The surface this nanobody covers is a small patch where a strand and its flanking loops lie beside the end of a helix, mixing charged side chains with hydrophobic ones. It belongs to a HIT domain-containing protein, and the sequence shown may be just one domain of it.

Target: MSKPGATAEANRQDPKDTIFAKIVAGQIPCKKVYEDDLCLVFDDIAPCAPVHCLIIPKKPIGGVSDLDGEEHKKILGHMMVTIPKVAEIKGIDGYRLVINEGVHGCQSVRWLHIHIIGGKQLSWPPGCNV

Starting nanobody: QVKLEESGGGSVQTGGSLRLTCAASGRTDSINNMGWFRQAPGKEREFVSGITRRGTPFGYADSVKGRFTISRDNAKNTVDLQMNSLKPEDTAIYYCAAATAGKYPYEPEGYDYWGQGTQVTVSS

Modelled complex:
Amino acid sequence: MSKPGATAEANRQDPKDTIFAKIVAGQIPCKKVYEDDLCLVFDDIAPCAPVHCLIIPKKPIGGVSDLDGEEHKKILGHMMVTIPKVAEIKGIDGYRLVINEGVHGCQSVRWLHIHIIGGKQLSWPPGCNV
Amino acid sequence: QVKLEESGGGSVQTGGSLRLTCAASGRTDSINNMGWFRQAPGKEREFVSGITRRGTPFGYADSVKGRFTISRDNAKNTVDLQMNSLKPEDTAIYYCAAATAGKYPYEPEGYDYWGQGTQVTVSS
């Protein structure tokens, strides 16, 4: 089942025009979990688990397919090492990370985000209904 | 079931240092995040800094970044706030807070237990 809003048009949107651009700019509020110079972490408004938050870069990156060069390597590496700190803040032991890419991956906002999902025993197989 | 008691407040001149200590007692095994908030006269209580159960600091308010350091000793059930290079703007009642869950870690509503507060006064 495809996600509402995960359209080809949504996935062509300039990252700077997305709702996540507005959240990073402080124009729209979020329930912040963690923030530093490179990334922002906040609760998903439609959680699928007891803990469901998103980690996003502060620079506009549309998705995994747009990653390129040393600057993006530094940002993504930083985001990955930040995730254990987020897990400590949320008090969870074990979690699943999900990145949706493009229409078939159910990406509805064209600003790179990693879902951090946990707070309960998660089901097998890993998160894909195929 | 958790009691928090702050100590170490007082008066100091601009540029001085103070170390605040928060001692937790009771059901301390239920505590996750702990933090410091402050409330200046006529203002709302604001987040200063937080620390996870494992002792990882998170979030320093921009106004204190680089000057304040939070630390935690789970063996003693204490959380400290080392405050250096104090400014008159740091004058406030400082409150220790503890949370049993990890939601809203930067907001007072995320914390279940509070100390009585300790006054810090920084004179010009």

Every structure here, and every verdict on whether binding rises, falls or holds, is computed rather than measured. Residues are numbered sequentially along each chain, not by an antibody scheme. Each variant edits the baseline, meaning the best nanobody so far.

At the start, the binder's N32 and N33 in CDR1 hydrogen-bond to the backbone of target I89. In CDR2, T52, R54 and T56 gather around target E88, while F58 rests against target I89. In CDR3, P105 touches target V33 and I89, Y106 lies along target K32, V33 and Y34, and Y104 and E107 meet target K31.

Problem: Is the N33->V + G102->E + P105->F + Y106->W variant a weaker or stronger partner for the target?

Solution: Much weaker, the prediction says. The binder gives up a hydrogen-bonding amide at 33 and takes on larger side chains at three CDR3 positions. No reliable bound arrangement emerges, and the blame cannot be pinned on any single edit.

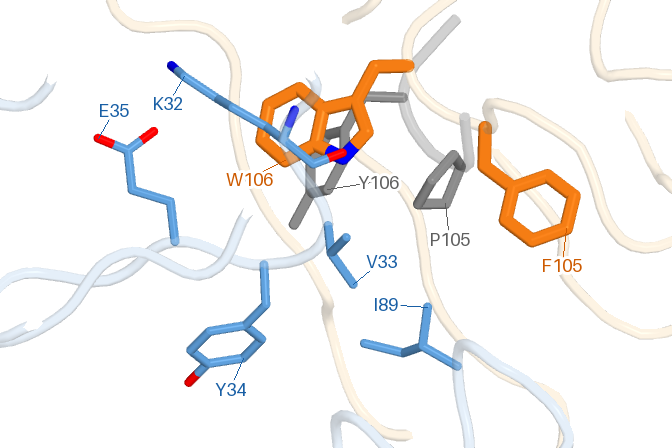
Y106->W and P105->F near target K32, V33, Y34, E35 and I89, with old side chains gray, new ones orange and target residues blue. In every panel, a dashed line is a polar contact in that particular model; some don't hold up in repeat predictions, and the text doesn't count them.

Problem: Does R54->N compromise binding relative to the baseline?

Solution: Yes, predicted binding suffers badly. The CDR2 arginine lies against target E88, and with asparagine the nanobody has no clear placement. A long, positive side chain probably suits that acidic neighbor better than a short, neutral one.

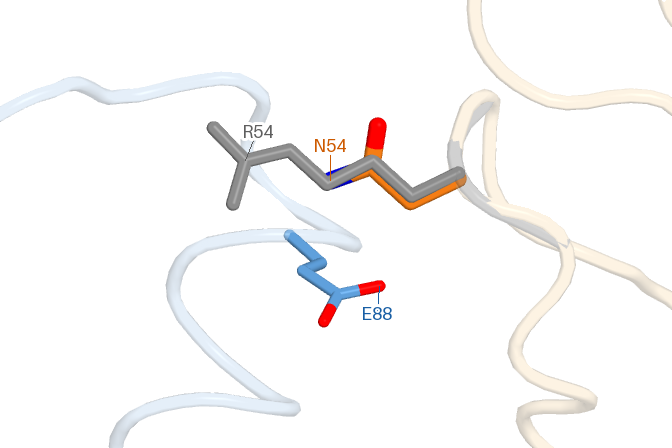
R54->N, overlaid on the baseline pose, beside target E88.

Problem: Does N33->D + R54->L + G102->R + P105->L help or hurt?

Solution: It hurts predicted binding severely. Leucine removes the positive charge beside target E88, aspartate cannot donate a hydrogen bond to the target backbone as asparagine can, and CDR3 loses a glycine and a proline that may shape it. With the complex so uncertain, any of these could matter.

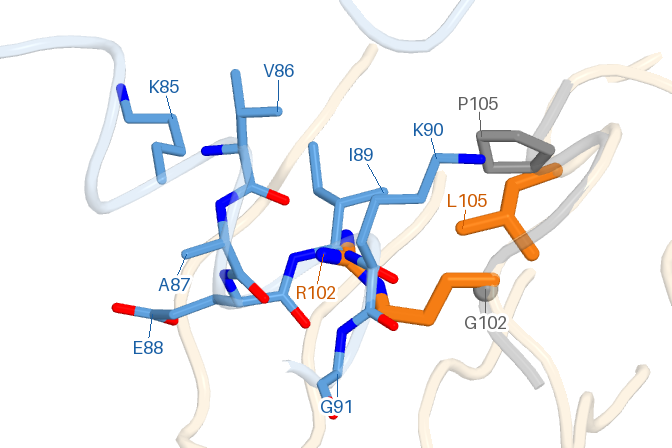
G102->R and P105->L, overlaid on the baseline pose, with target residues K85 through G91.

Problem: Is the T100->R variant a weaker or stronger partner?

Solution: Weaker, as modelled. This CDR3 threonine has no consistent contact with the target, yet the arginine variant cannot be placed with confidence. The contacts do not explain the loss.

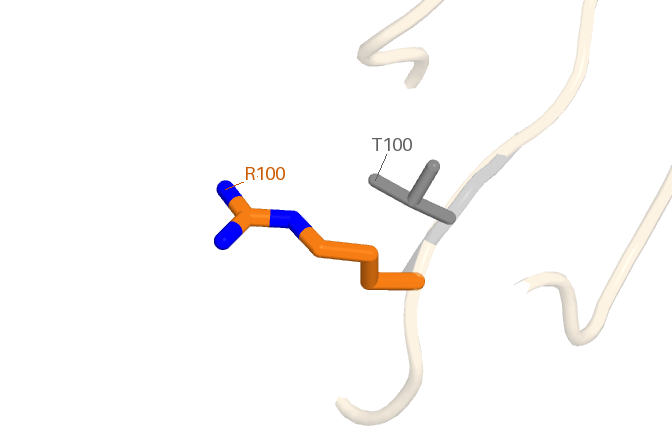
T100->R, with no target residue near enough to draw.

Problem: Does Y104->D compromise binding?

Solution: Yes, the computed loss is large. The CDR3 tyrosine leans on target K31, and although aspartate could in principle pair with that lysine, no convincing complex forms. An opposite charge nearby does not guarantee a salt bridge.

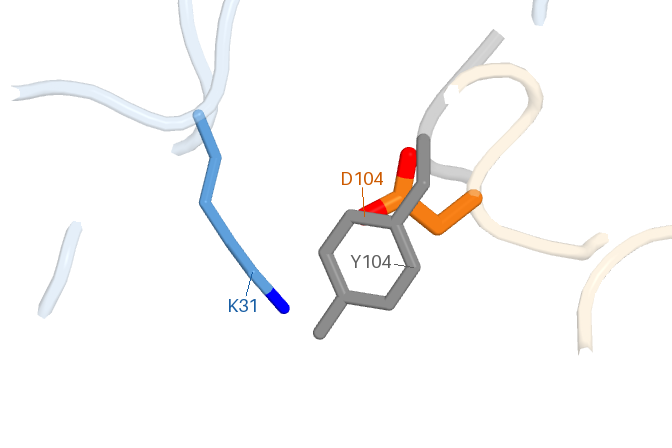
Y104->D beside target K31.

Problem: Does P57->R + F58->R + Y104->W + Y106->H help or hurt?

Solution: It is predicted to hurt greatly. The binder's F58 covers target I89 and its Y106 lies along the strand, whereas the variant finds no dependable position. Arginine would be a poor match for that isoleucine, but four simultaneous edits leave the cause open.

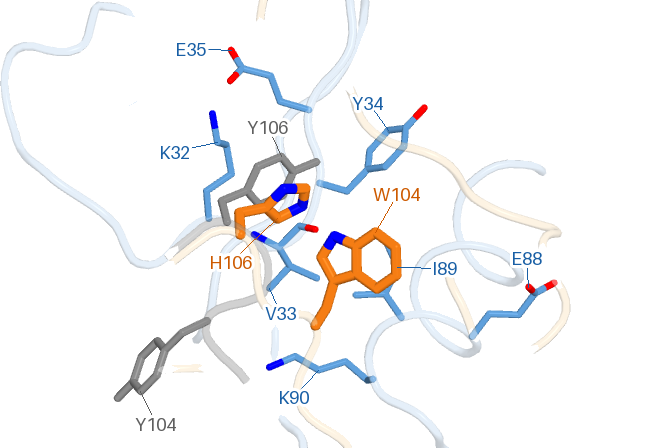
Y106->H and Y104->W, overlaid on the baseline pose, with target K32 through E35 and E88 through K90.

Problem: Is the N32->K + R54->K variant a weaker or stronger partner?

Solution: Stronger, by prediction, and both edits enter the baseline. The binder's K54 still lies against target E88, fitting the idea that a long, positive side chain belongs there. Position 32 loses its hydrogen bond to target I89 and makes no lasting contact, while binder Y106 gains a hydrogen bond to the backbone of target E35. Which edit drives the gain is unresolved.

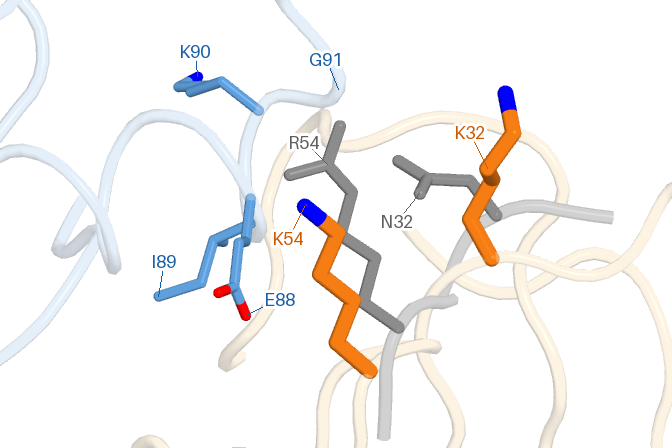
N32->K and R54->K with target E88, I89, K90 and G91.

Problem: Does E107->W compromise binding relative to the baseline?

Solution: Yes, modelled binding drops sharply. The CDR3 glutamate forms a salt bridge with target K31, which tryptophan cannot do, and the variant's placement becomes unreliable. Either the lost charge or the added bulk could be responsible.

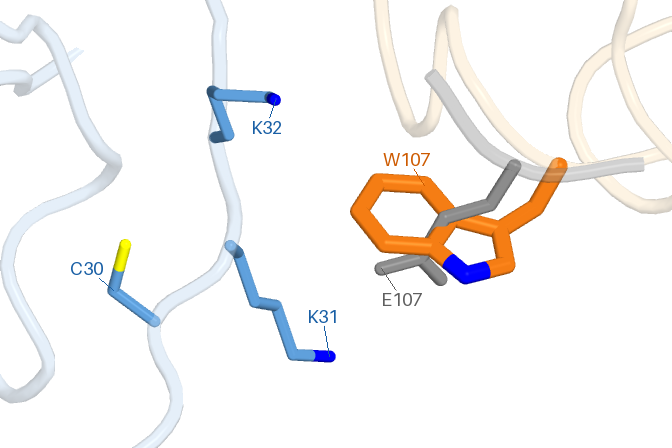
E107->W near target C30, K31 and K32.

Problem: Does N33->M + F58->W help or hurt?

Solution: It hurts, by a wide predicted margin. Both original residues address target I89, the asparagine through a hydrogen bond and the phenylalanine through packing. The variant settles into no trustworthy pose, perhaps because methionine lacks the amide or because tryptophan fits poorly here.

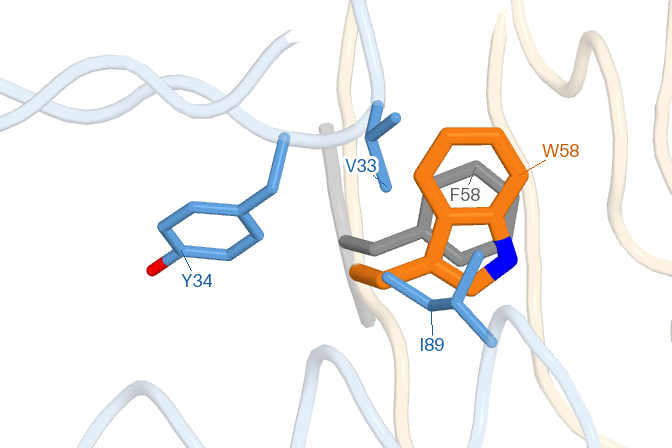
F58->W near target V33, Y34 and I89.

Problem: Is the Y106->W variant a weaker or stronger partner?

Solution: Much stronger, the computation suggests, and it becomes the baseline. The tyrosine lies on target K32, V33 and Y34 and hydrogen-bonds to the backbone of target E35. Tryptophan instead covers target K32, V33 and E35 and bonds to the backbone of V33. Its broad ring, carrying its own hydrogen-bond donor, seems well suited to this strand.

CDR2 adjusts too. Binder F58 gains a backbone-to-backbone hydrogen bond with target E35, and the backbone of binder K54 bonds to target E88. The apparent costs are that binder T56 loses its bond to target E88, binder Y104 eases off target K31, and framework D62 approaches the like-charged target E35. This same edit appeared in the first variant, so a poor combination can hide a useful change.

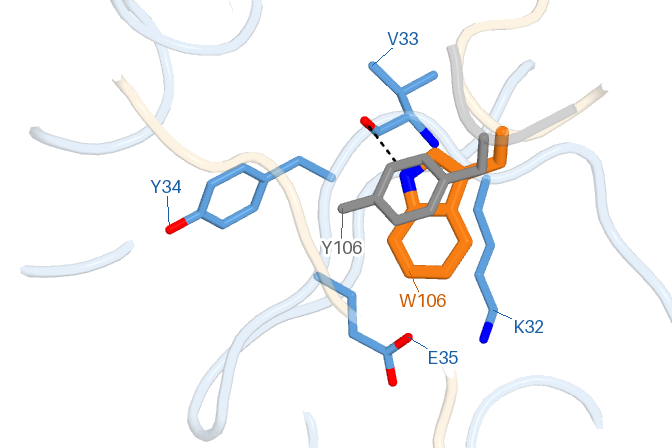
Y106->W alongside target K32, V33, Y34 and E35.

Problem: Does N33->G + F58->Y compromise binding?

Solution: Yes, binding is expected to weaken. Glycine loses the asparagine's hydrogen bond and packing with target I89. Tyrosine keeps the contacts with target E35 and I89, though not with Y34. New hydrogen bonds from binder T56 to target E88 and from the backbone of binder K103 to target K90 do not compensate. The missing asparagine is a plausible cause, but it is not tested alone.

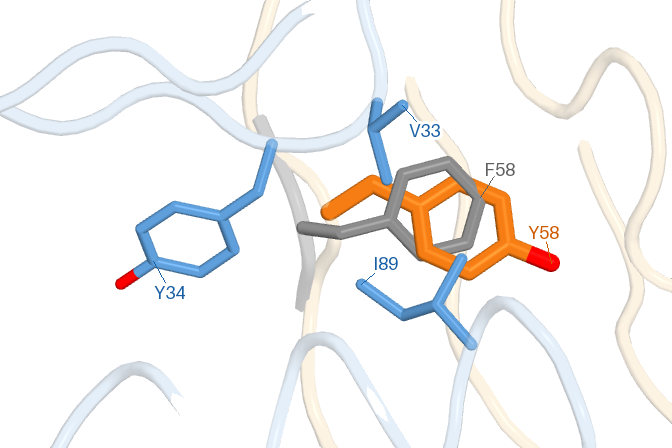
F58->Y near target V33, Y34 and I89.

Problem: Does T52->S + T56->I + P57->I + Y104->G help or hurt?

Solution: It helps predicted binding, and all four edits carry forward. Binder I56 keeps the contact with target K85 and also reaches target I89, plausibly improving the hydrophobic fit. Binder S52 retains the hydrogen bond to target E88 but no longer rests on I89.

Binder positions 57 and 104 only graze the target before and after, while binder F58 and E107 lose their packing on target Y34 and K31, respectively. No one edit can claim the improvement.

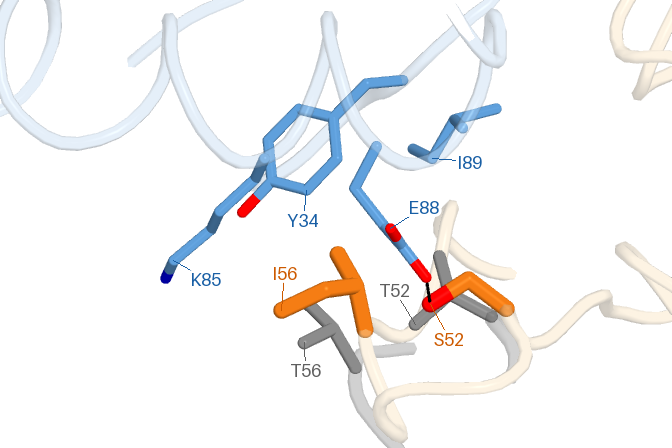
T56->I and T52->S with target Y34, K85, E88 and I89.

Problem: Is the I56->Q + F58->M variant a weaker or stronger partner?

Solution: Apparently neither: predicted binding is about level, so the baseline stays. Glutamine touches target K85 but not I89, and binder S52 loses its packing against target E88. Methionine preserves both the backbone bond to target E35 and the contact with target I89, suggesting that position 58 can do its job without an aromatic ring.

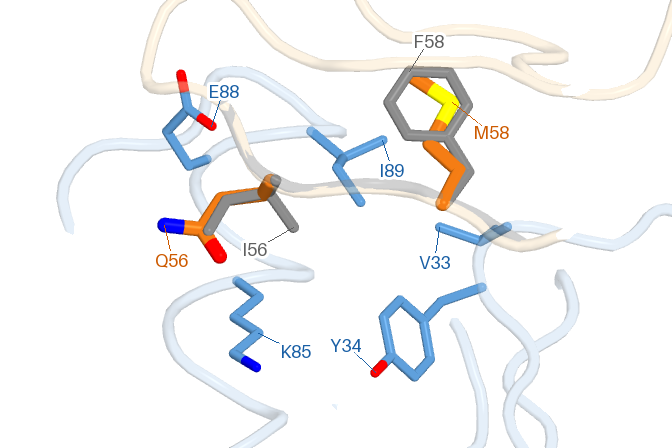
F58->M and I56->Q with target V33, Y34, K85, E88 and I89.

Problem: Does W106->V + E107->D compromise binding relative to the baseline?

Solution: Yes, heavily, in the prediction. Valine reaches only target K32, giving up the tryptophan's contacts with target V33 and E35 and its hydrogen bond. Aspartate forms a salt bridge with target K31, which the baseline glutamate now merely brushes. The likeliest reading is that this charge pair cannot replace broad coverage of the strand, though the edits are not separated.

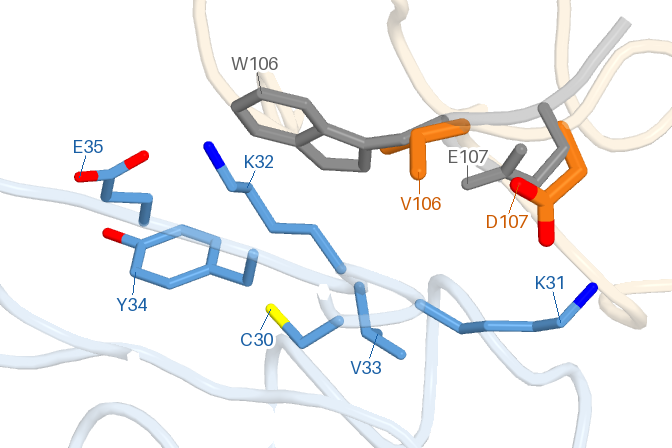
W106->V and E107->D with target residues C30 through E35.

Problem: Does G59->E help or hurt?

Solution: It hurts computed binding a great deal. This CDR2 glycine just skims target E35, next to the backbone bond made by binder F58. The glutamate variant has no well-defined pose, possibly because it crowds the strand or repels that acidic residue.

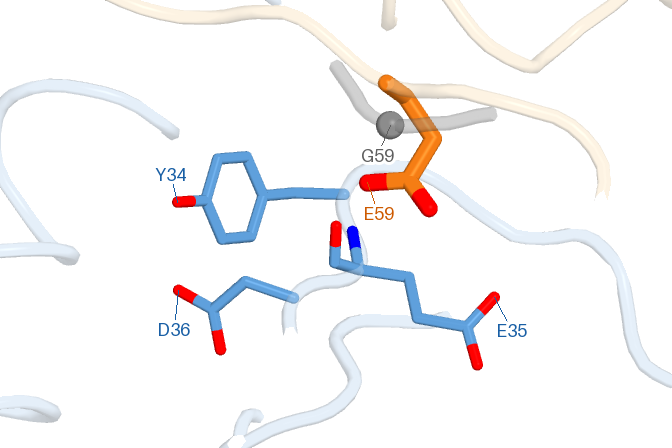
G59->E, overlaid on the baseline pose, near target Y34, E35 and D36.

Problem: Is the I56->V variant a weaker or stronger partner?

Solution: Neither, as far as the prediction can tell, and the baseline is kept. Valine holds the isoleucine's contacts with target K85 and I89 and also touches target Y34. Either branched hydrophobic side chain seems to serve at this CDR2 position.

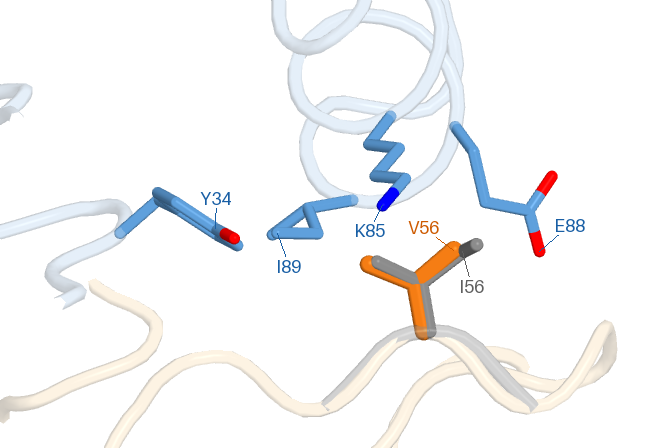
I56->V among target Y34, K85, E88 and I89.

The best design overall carries N32->K + T52->S + R54->K + T56->I + P57->I + Y104->G + Y106->W. It is predicted to bind far better than the starting nanobody, and its interface is modelled with confidence.

Final nanobody: QVKLEESGGGSVQTGGSLRLTCAASGRTDSIKNMGWFRQAPGKEREFVSGISRKGIIFGYADSVKGRFTISRDNAKNTVDLQMNSLKPEDTAIYYCAAATAGKGPWEPEGYDYWGQGTQVTVSS

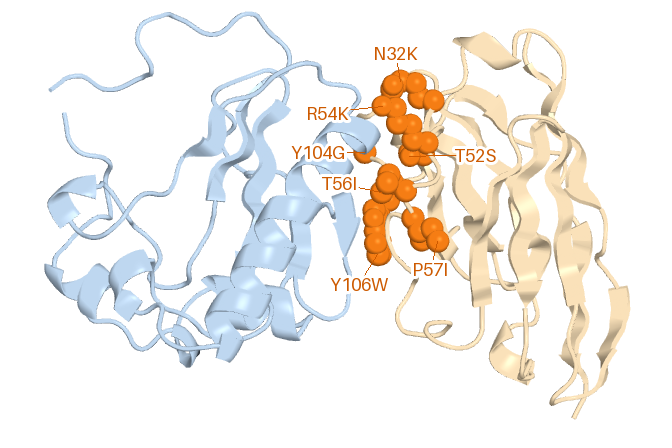
The whole final complex, with the target pale blue, the binder pale orange and side chains that differ from the start as orange spheres.

The predictions favor a binder that holds both the target's strand at V33 to E35 and its helix at K85 to I89. On the strand, the clearest preference is for tryptophan at binder position 106, which combines broad packing with a hydrogen bond to the target backbone. Binder P105 and F58 each span strand and helix, and methionine appears acceptable at 58.

On the helix, the favored binder has a long, positive side chain at 54 and a small hydroxyl-bearing one at 52, both facing target E88. Isoleucine or valine at 56 covers target K85 and I89, although glutamine is tolerated alongside methionine at 58. Binder N33 bonds to the backbone of target I89 and looks worth keeping, with the caveat that it is only ever changed along with other edits. At the edge, framework K65 forms a salt bridge with target D37 while sitting near the like-charged target K58, an arrangement no variant probes.

The predictions disfavor asparagine at binder position 54, glutamate at 59, arginine at 100, aspartate at 104 and tryptophan at 107. They also argue against giving up the large ring at 106 in exchange for a salt bridge to target K31.